Side-chain replacements in a minibinder against 7,8-dihydroneopterin aldolase

The target is 7,8-dihydroneopterin aldolase from a Chloroflexota bacterium.

Target sequence: MIESSSAHGADRLVIRGLELRCVVGVEDWERRMAQRLVVDVEVRGDFSTAADSDDFREALDYRAPCVQAAEIAAQGEYRLVETLADRIAGAVLRLSDRVEEVSVSVFKPLALAGFGKAEVRVEVVRGR

Starting binder sequence: SEEEEEEIEEFQEYFDELLEEAAKGPDEAEKMLKKLEKLYEEAKKAGDKEMEKIVKEAVEAMKEFKEQVKKNNQ

The predicted pose of the binder on its target:
């Protein structure tokens, strides 16, 4: 038996490379204008009902996380990338009861400007 | 208008590219600032007040970003 005593979905819906613009950060320049971010969203769950039925009404609309992320980034201003990622993860969790866990990774290209090619991603994970 | 909105979006994408180039080091940041200052003067000469305002904010942001890059690039 590969399942635990409470069944957990291991299926994933993965969205990579979502480009967003957001006011995020604490530096003066960051407060003046939105900056480009690259967001990945991973949704974990059990997609067997959708797969078994071949019925779109049983599936998570994979466009919905993109719409939520874009709206949250465009309509808010944040000091921390962690806050932005948390808000996106929460909204995606609420899209469907079939969503068991959401991982949101934010790449902030300018975060380590001046430190050579150093890059940073912040990932938050939220579950039921 | 639609043409003005497209122009602003194109500038924002261009500004993103300038910042990413400026992030590479102090010399790059200075070059990108000069490009923005030239665009600011062009917007002023053209009488494009909305673009002038947007580019002015970008110039100020790039000045501040350049100082950050200089500090980090020891």
């Amino acid at each position: 038996m590969i399942e635990s005593s409470s069944a957990h979905g291991a299926d994933r819906l993965v969205i990579r490379g979502l480009e967003l613009r957001c006011v995020v950060g604490v530096e003066d320049w960051e407060r003046r204008m939105a900056q480009r971010l690259v967001v990945d969203v991973e949704v974990r769950g059990d997609f067997s009902t959708a797969a078994d039925s071949d019925d779109f009404r049983e599936a998570l609309d994979y466009r919905a996380p993109c719409v939520q992320a874009a709206e949250i980034a465009a309509q808010g201003e944040y000091r921390l990338v962690e806050t932005l990622a948390d808000r996106i993860a929460g909204a995606v969790l609420r899209l469907s009861d079939r969503v068991e866990e959401v991982s949101v990774s934010v790449f902030k290209p300018l975060a380590l400007a001046g430190f050579g090619k150093a890059e940073v991603r912040v990932e938050v994970v939220r579950g039921r | 208008s639609e043409e003005e909105e497209e122009e602003i979006e194109e500038f924002q994408e261009y500004f993103d590219e300038l910042l990413e180039e400026a992030a590479k080091g102090p010399d790059e940041a200075e070059k990108m600032l000069k490009k923005l200052e030239k665009l600011y003067e062009e917007a002023k000469k053209a009488g494009d007040k909305e673009m002038e305002k947007i580019v002015k904010e970008a110039v100020e942001a790039m000045k501040e970003f350049k100082e950050q890059v200089k500090k980090n690039n020891q």

All structures and changes in binding described here are computed predictions, and none has been checked by experiment.

The first round changes the binder's glutamate 64 to phenylalanine. Glu64, in helix 3, lies against the target's Asp28, Trp29 and Arg32, with a hydrogen bond to the Trp29 backbone and a salt bridge to Arg32. The calculation disfavors the replacement. The ring touches only Asp28, so the lost contacts probably outweigh any relief from separating like charges.

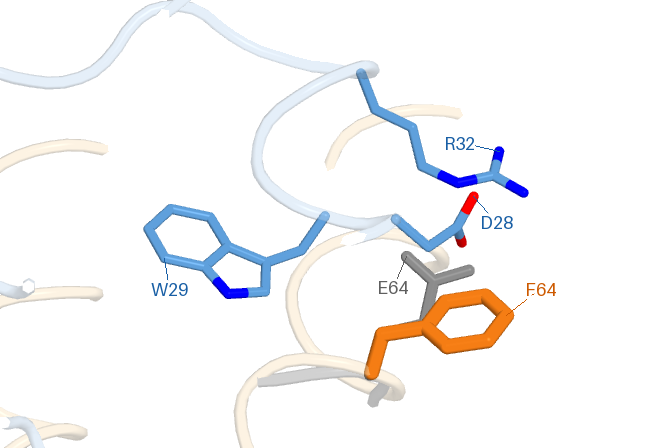
Glutamate 64 to phenylalanine near Asp28, Trp29 and Arg32, with the old side chain gray, the new one orange and target residues blue. In every panel, a dashed line is a polar contact in that particular model; the text follows the consensus of the predictions, so the two can differ.

Round 2 returns to the starting design and changes phenylalanine 15, which rests on the target's Met33 from helix 1, to valine. This ranks better and becomes the running best. Valine only grazes Met33, while the binder's Glu20 gains contact with the target's Pro109 and Leu110 and some contacts with Arg32 disappear. The smaller side chain may let helix 1 settle differently.

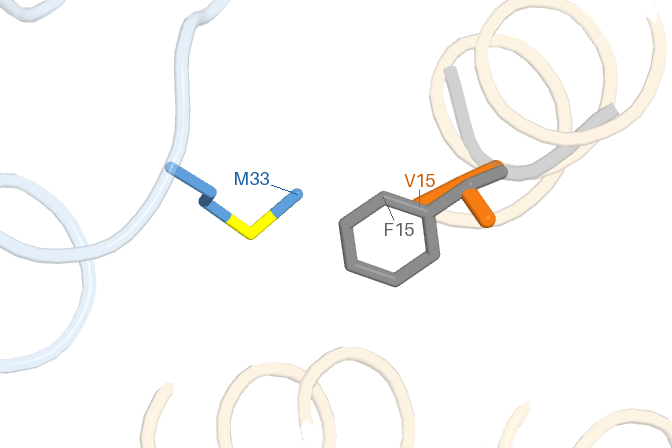
Phenylalanine 15 to valine, beside the target's Met33.

Round 3 changes glutamate 30 to glutamine and glutamate 57 to glutamine. Neither has a steady target contact in the running best. The ranking is essentially unchanged, and the pair is not kept. The glutamines also stay clear of the target, which may be why removing these charges matters little.

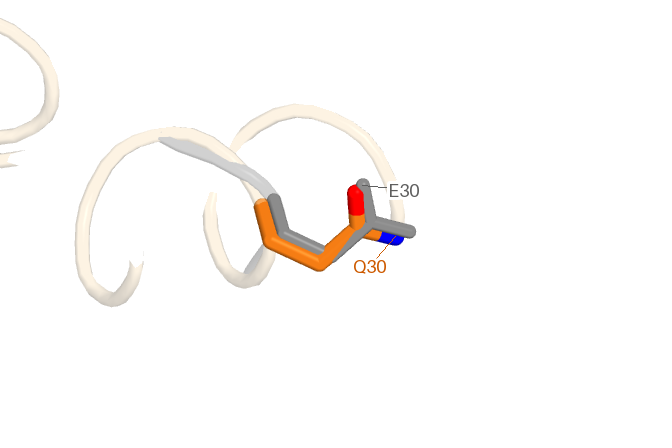
Glutamate 30 to glutamine, with no target residue near enough to draw.

Round 4 changes glutamate 64 to isoleucine, replacing the side chain that bonds to the target's Trp29 backbone and Arg32. The design ranks worse. Isoleucine lies against Asp28, Trp29 and Arg32 but cannot form those bonds, and its branch near the backbone may fit too poorly to compensate.

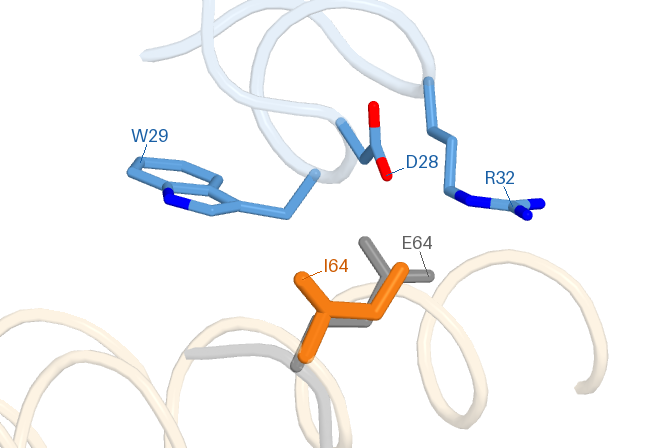
Glutamate 64 to isoleucine, with the target's Asp28, Trp29 and Arg32.

Round 5 combines glutamine 12 to methionine with glutamate 50 to lysine. Gln12 brushes the target's Arg21, and Glu50 has no lasting contact. The calculation finds little difference, so neither is carried forward. Met12 reaches the target's Met33 and Lys50 finds no partner, a reminder that a new hydrophobic contact need not improve a design.

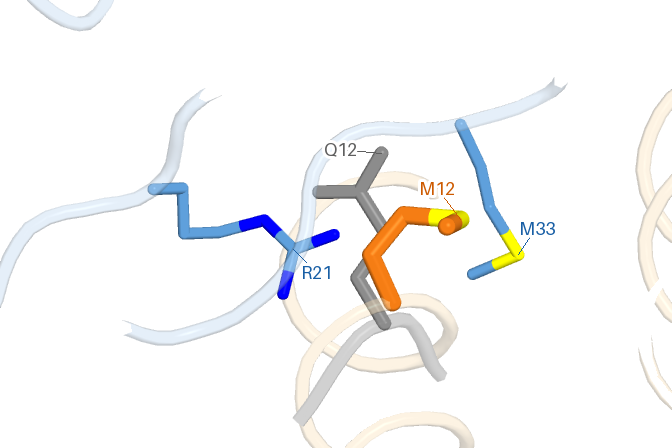
Glutamine 12 to methionine, near the target's Arg21 and Met33.

Round 6 changes glutamate 20 to leucine, glutamate 57 to glutamine and glutamine 68 to methionine. Glu20 forms a salt bridge with the target's Arg36 and touches Pro109 and Leu110, Glu57 has no steady partner, and Gln68 hydrogen-bonds to the target's Trp29. The calculation favors the set, which becomes the running best. Leu20 sits on Leu110, Gln57 just reaches Arg32, and Met68 lies against Glu27 and Trp29, while the binder's Glu17 takes over the pairing with Arg36. Better nonpolar cover of Leu110 and Trp29 is a plausible cause, though no single replacement can be credited.

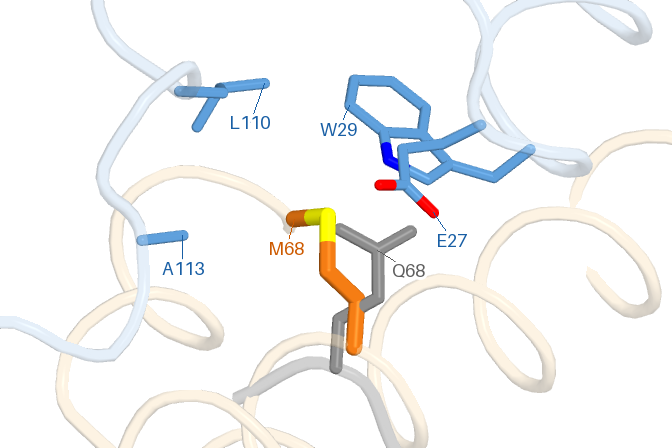
Glutamine 68 to methionine, with the target's Glu27, Trp29, Leu110 and Ala113.

Round 7 changes glutamate 13 to isoleucine and lysine 66 to methionine, neither of which steadily touches the target. The pair ranks worse. The new residues make no contact either, but the binder's Glu17 loses its salt bridge to the target's Arg36, and its Asn73 loses a hydrogen bond to the target's Gly114 backbone. The effect appears indirect, and its cause is unclear.

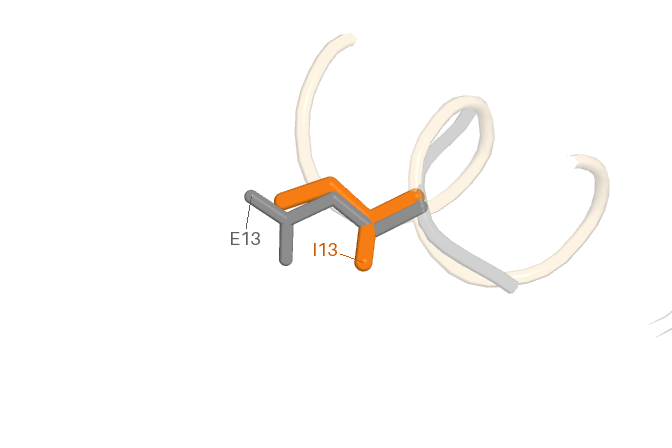
Glutamate 13 to isoleucine, with no target residue within drawing range.

Round 8 changes lysine 38, a helix 2 residue without a steady target contact, to alanine. The ranking holds about level, and the running best stays. Alanine is likewise out of contact, suggesting that this position contributes little.

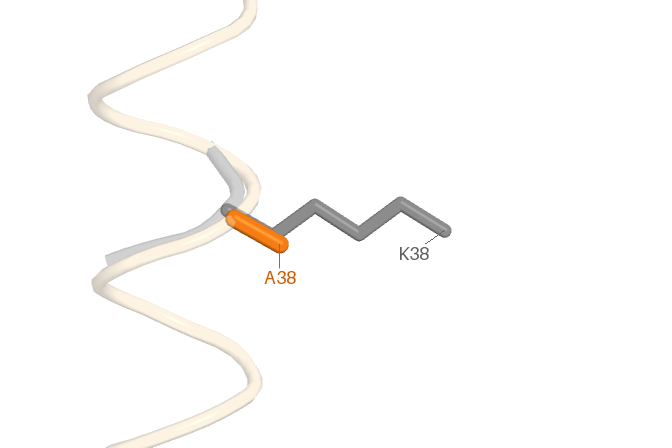
Lysine 38 to alanine, with no target residue close enough to show.

Round 9 changes aspartate 16 to phenylalanine. Asp16 forms a salt bridge with the target's Arg21 and leans on Arg36. The replacement is disfavored. The ring reaches the target's Gln35, Arg36 and Leu110, and the binder's Glu13 pairs with both arginines, but contacts with Arg32 and Met33 weaken. A small acid probably suits this positively charged patch better than a bulky ring.

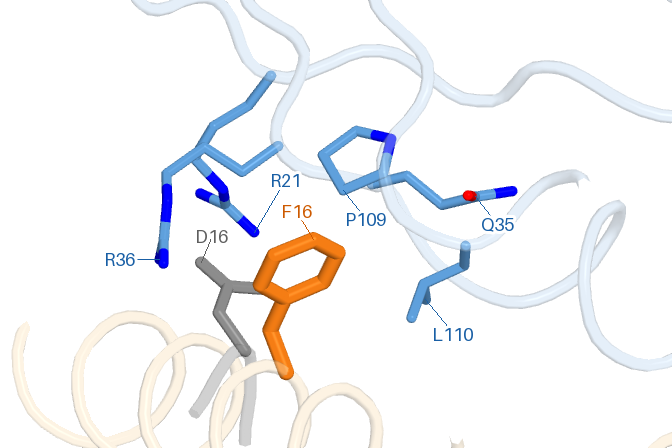
Aspartate 16 to phenylalanine, among the target's Arg21, Gln35, Arg36, Pro109 and Leu110.

Round 10 changes alanine 23 to glycine, glutamate 64 to glutamine and asparagine 73 to threonine. Ala23 touches the target's Ala113, Ala23 and Asn73 both hydrogen-bond to the Gly114 backbone, and Glu64 bonds to Trp29 and Arg32. The design ranks far worse. Gly23 keeps its backbone bond but leaves Ala113, Gln64 holds Trp29 but loses Arg32, and Thr73 merely rests on Gly114. Helix 1 also loses contacts with Met33 and Leu110. Glycine may loosen that helix, although the individual effects cannot be separated.

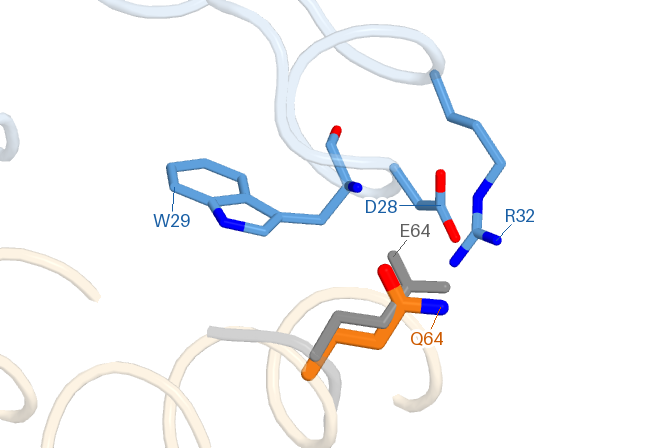
Glutamate 64 to glutamine, beside the target's Asp28, Trp29 and Arg32.

Round 11 changes phenylalanine 65, nestled against the target's Trp29, Leu110 and Ala113, to tyrosine. The calculation strongly disfavors it. Tyrosine keeps those neighbors and adds a hydrogen bond to the Leu110 backbone, but the binder's Leu19 loses Met33 and its Ala23 loses Ala113. The hydroxyl probably crowds a snug nonpolar site, costing more than its bond returns.

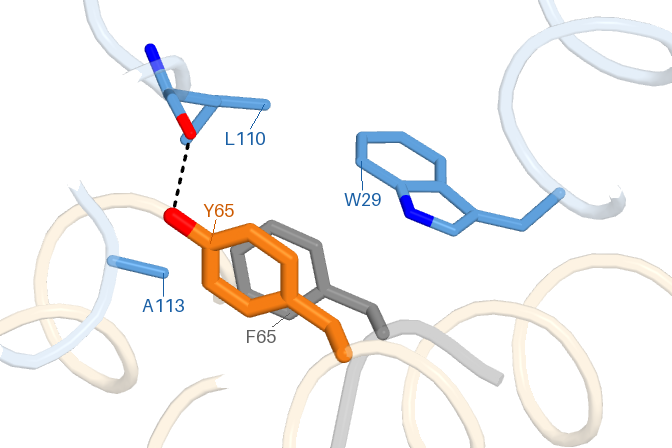
Phenylalanine 65 to tyrosine, with the target's Trp29, Leu110 and Ala113.

Round 12 pairs leucine 19 to lysine with glutamate 64 to alanine. Leu19 contacts the target's Met33 and Leu110, while Glu64 bonds to Trp29 and Arg32. The pair ranks much worse. Lys19 touches Trp29 and Leu110, and Ala64 only rests against Asp28 and Trp29. Placing a charge among nonpolar groups and removing the glutamate's bonds could both contribute.

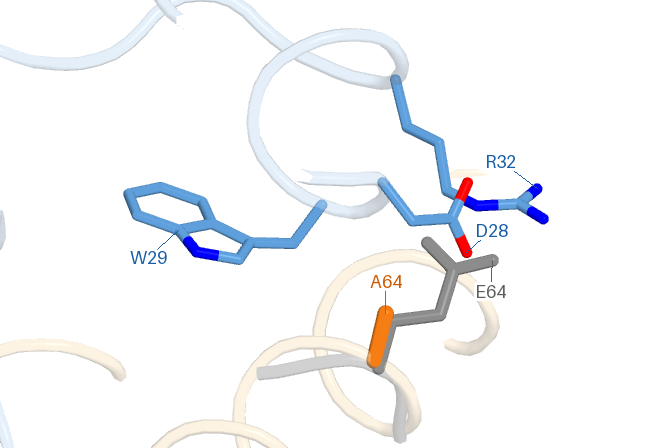
Glutamate 64 to alanine, near the target's Asp28, Trp29 and Arg32.

Round 13 changes glutamate 64 to leucine, again replacing the partner of the target's Trp29 backbone and Arg32. It ranks about the same and is not kept. Leucine lies against Asp28, Trp29 and Arg32, so the salt bridge appears dispensable if another side chain fits well. Isoleucine touched the same residues in an earlier design and fared worse, a difference the contacts alone do not explain.

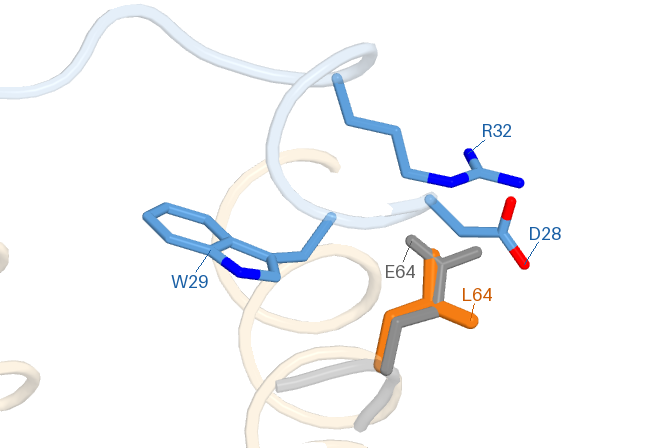
Glutamate 64 to leucine, against the target's Asp28, Trp29 and Arg32.

Round 14 changes glutamate 60 to isoleucine and asparagine 73 to threonine. Glu60 rests on the target's Arg32 without a salt bridge, and Asn73 hydrogen-bonds to the Gly114 backbone. The calculation favors the pair, making it the running best. Ile60 stays on Arg32, and Thr73 lies against Gly114 without the bond. Isoleucine may better suit the nonpolar stem of arginine, but either replacement could account for the gain.

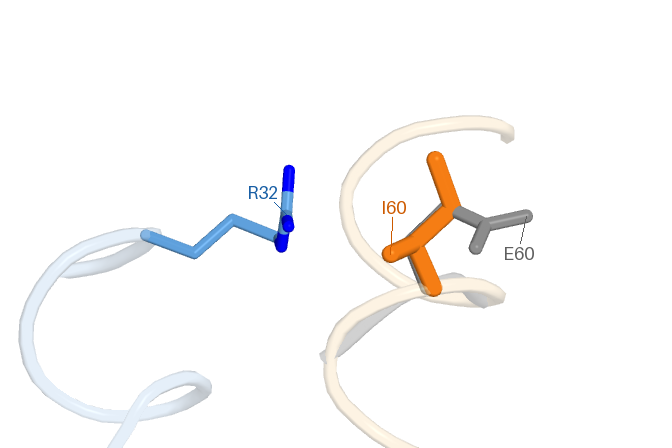
Glutamate 60 to isoleucine, beside the target's Arg32.

Round 15 changes leucine 19 to lysine alone, replacing the residue that spans the target's Met33 and Leu110. This ranks worse. Lysine keeps Leu110 but trades Met33 for Trp29, and its charge is probably costly to bury there. The smaller drop than in round 12 hints that Ala64 also hurt, though the underlying designs differ.

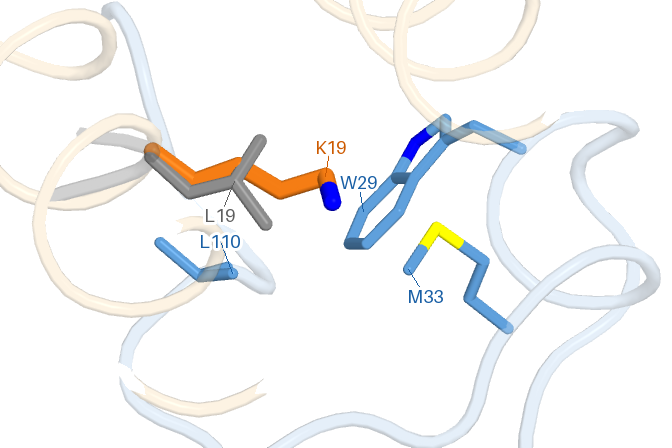
Leucine 19 to lysine, among the target's Trp29, Met33 and Leu110.

Round 16 changes leucine 19 to glutamine and asparagine 72 to tyrosine. Leu19 touches the target's Met33 and Leu110, while Asn72 hydrogen-bonds to the Ala113 backbone and touches Gly114 and Phe115. The combination is disfavored. Gln19, like lysine, exchanges Met33 for Trp29, Tyr72 retains only Phe115, and the binder's Thr73 leaves Gly114. Either the polarity at 19 or the loosened hold on this target loop could be responsible.

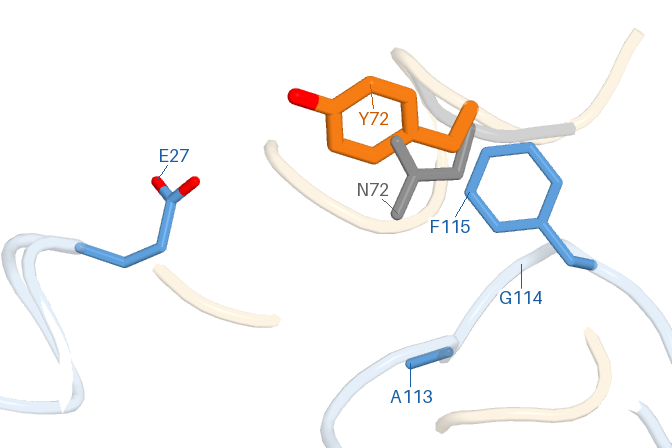
Asparagine 72 to tyrosine, with the target's Glu27, Ala113, Gly114 and Phe115.

Round 17 changes aspartate 16 to serine, alanine 23 to serine and glutamate 64 to glutamine. On the target, Asp16 pairs with Arg21, Ala23 meets Ala113 and Gly114, and Glu64 bonds to Trp29 and Arg32. The result ranks far worse. Ser16 loses Arg21 and only skims Arg36, Ser23 preserves alanine's contacts, and Gln64 keeps Trp29 but has only a hydrogen bond to Arg32. Losing both salt bridges is a likely cause, although a cost from Ser23 cannot be excluded.

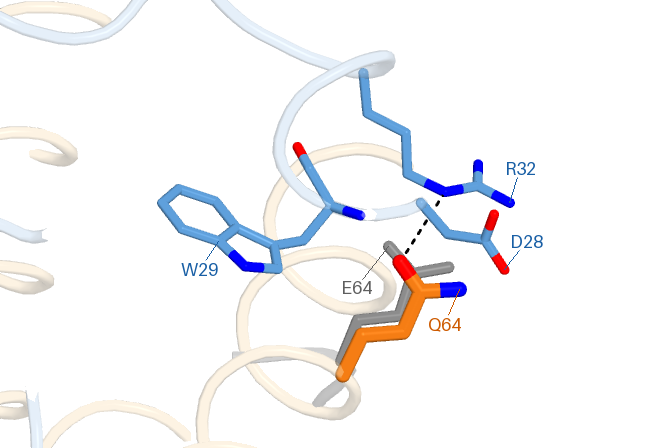
Glutamate 64 to glutamine, shown with the target's Asp28, Trp29 and Arg32.

The best design overall comes from round 14 and carries Val15, Leu20, Gln57, Ile60, Met68 and Thr73. It ranks far better than the start, and its interface is predicted with confidence.

Final binder sequence: SEEEEEEIEEFQEYVDELLLEAAKGPDEAEKMLKKLEKLYEEAKKAGDKEMEKIVKQAVIAMKEFKEMVKKNTQ

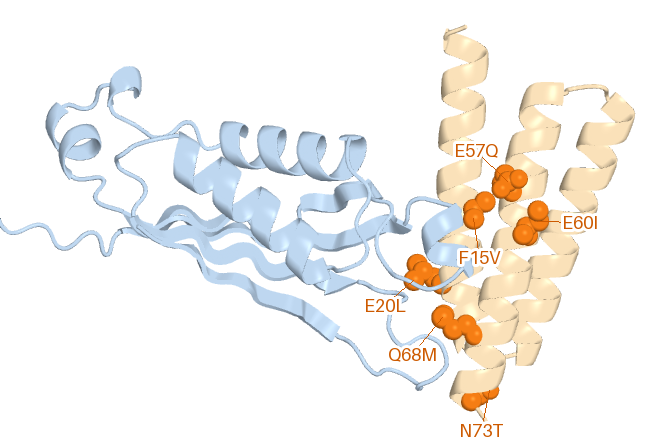
The whole final complex, with the target pale blue, the binder pale orange and side chains that differ from the start as orange spheres.

The predictions favor a binder whose helices 1 and 3 cover the target's Trp29, Met33, Leu110 and Ala113 with closely fitting nonpolar side chains. Binder position 65 prefers phenylalanine to tyrosine, 19 prefers leucine, and 15 does better with valine than phenylalanine. Leu20, Met68, Gln57, Ile60 and Thr73 belong to favored combinations, but their separate contributions are unknown.

Around that patch, the calculation favors aspartate at binder position 16, facing the target's Arg21, and glutamate at 64, facing Arg32 and the Trp29 backbone, with leucine a tolerated alternative at 64. The binder's Ala23 and Asn72 hold the target loop from Ala113 to Phe115 and seem worth keeping, though they were only replaced in combinations. The predictions argue against a ring at 16, phenylalanine or isoleucine at 64, a charge at 19 and a hydroxyl at 65, and show no gain from changing only residues away from the interface.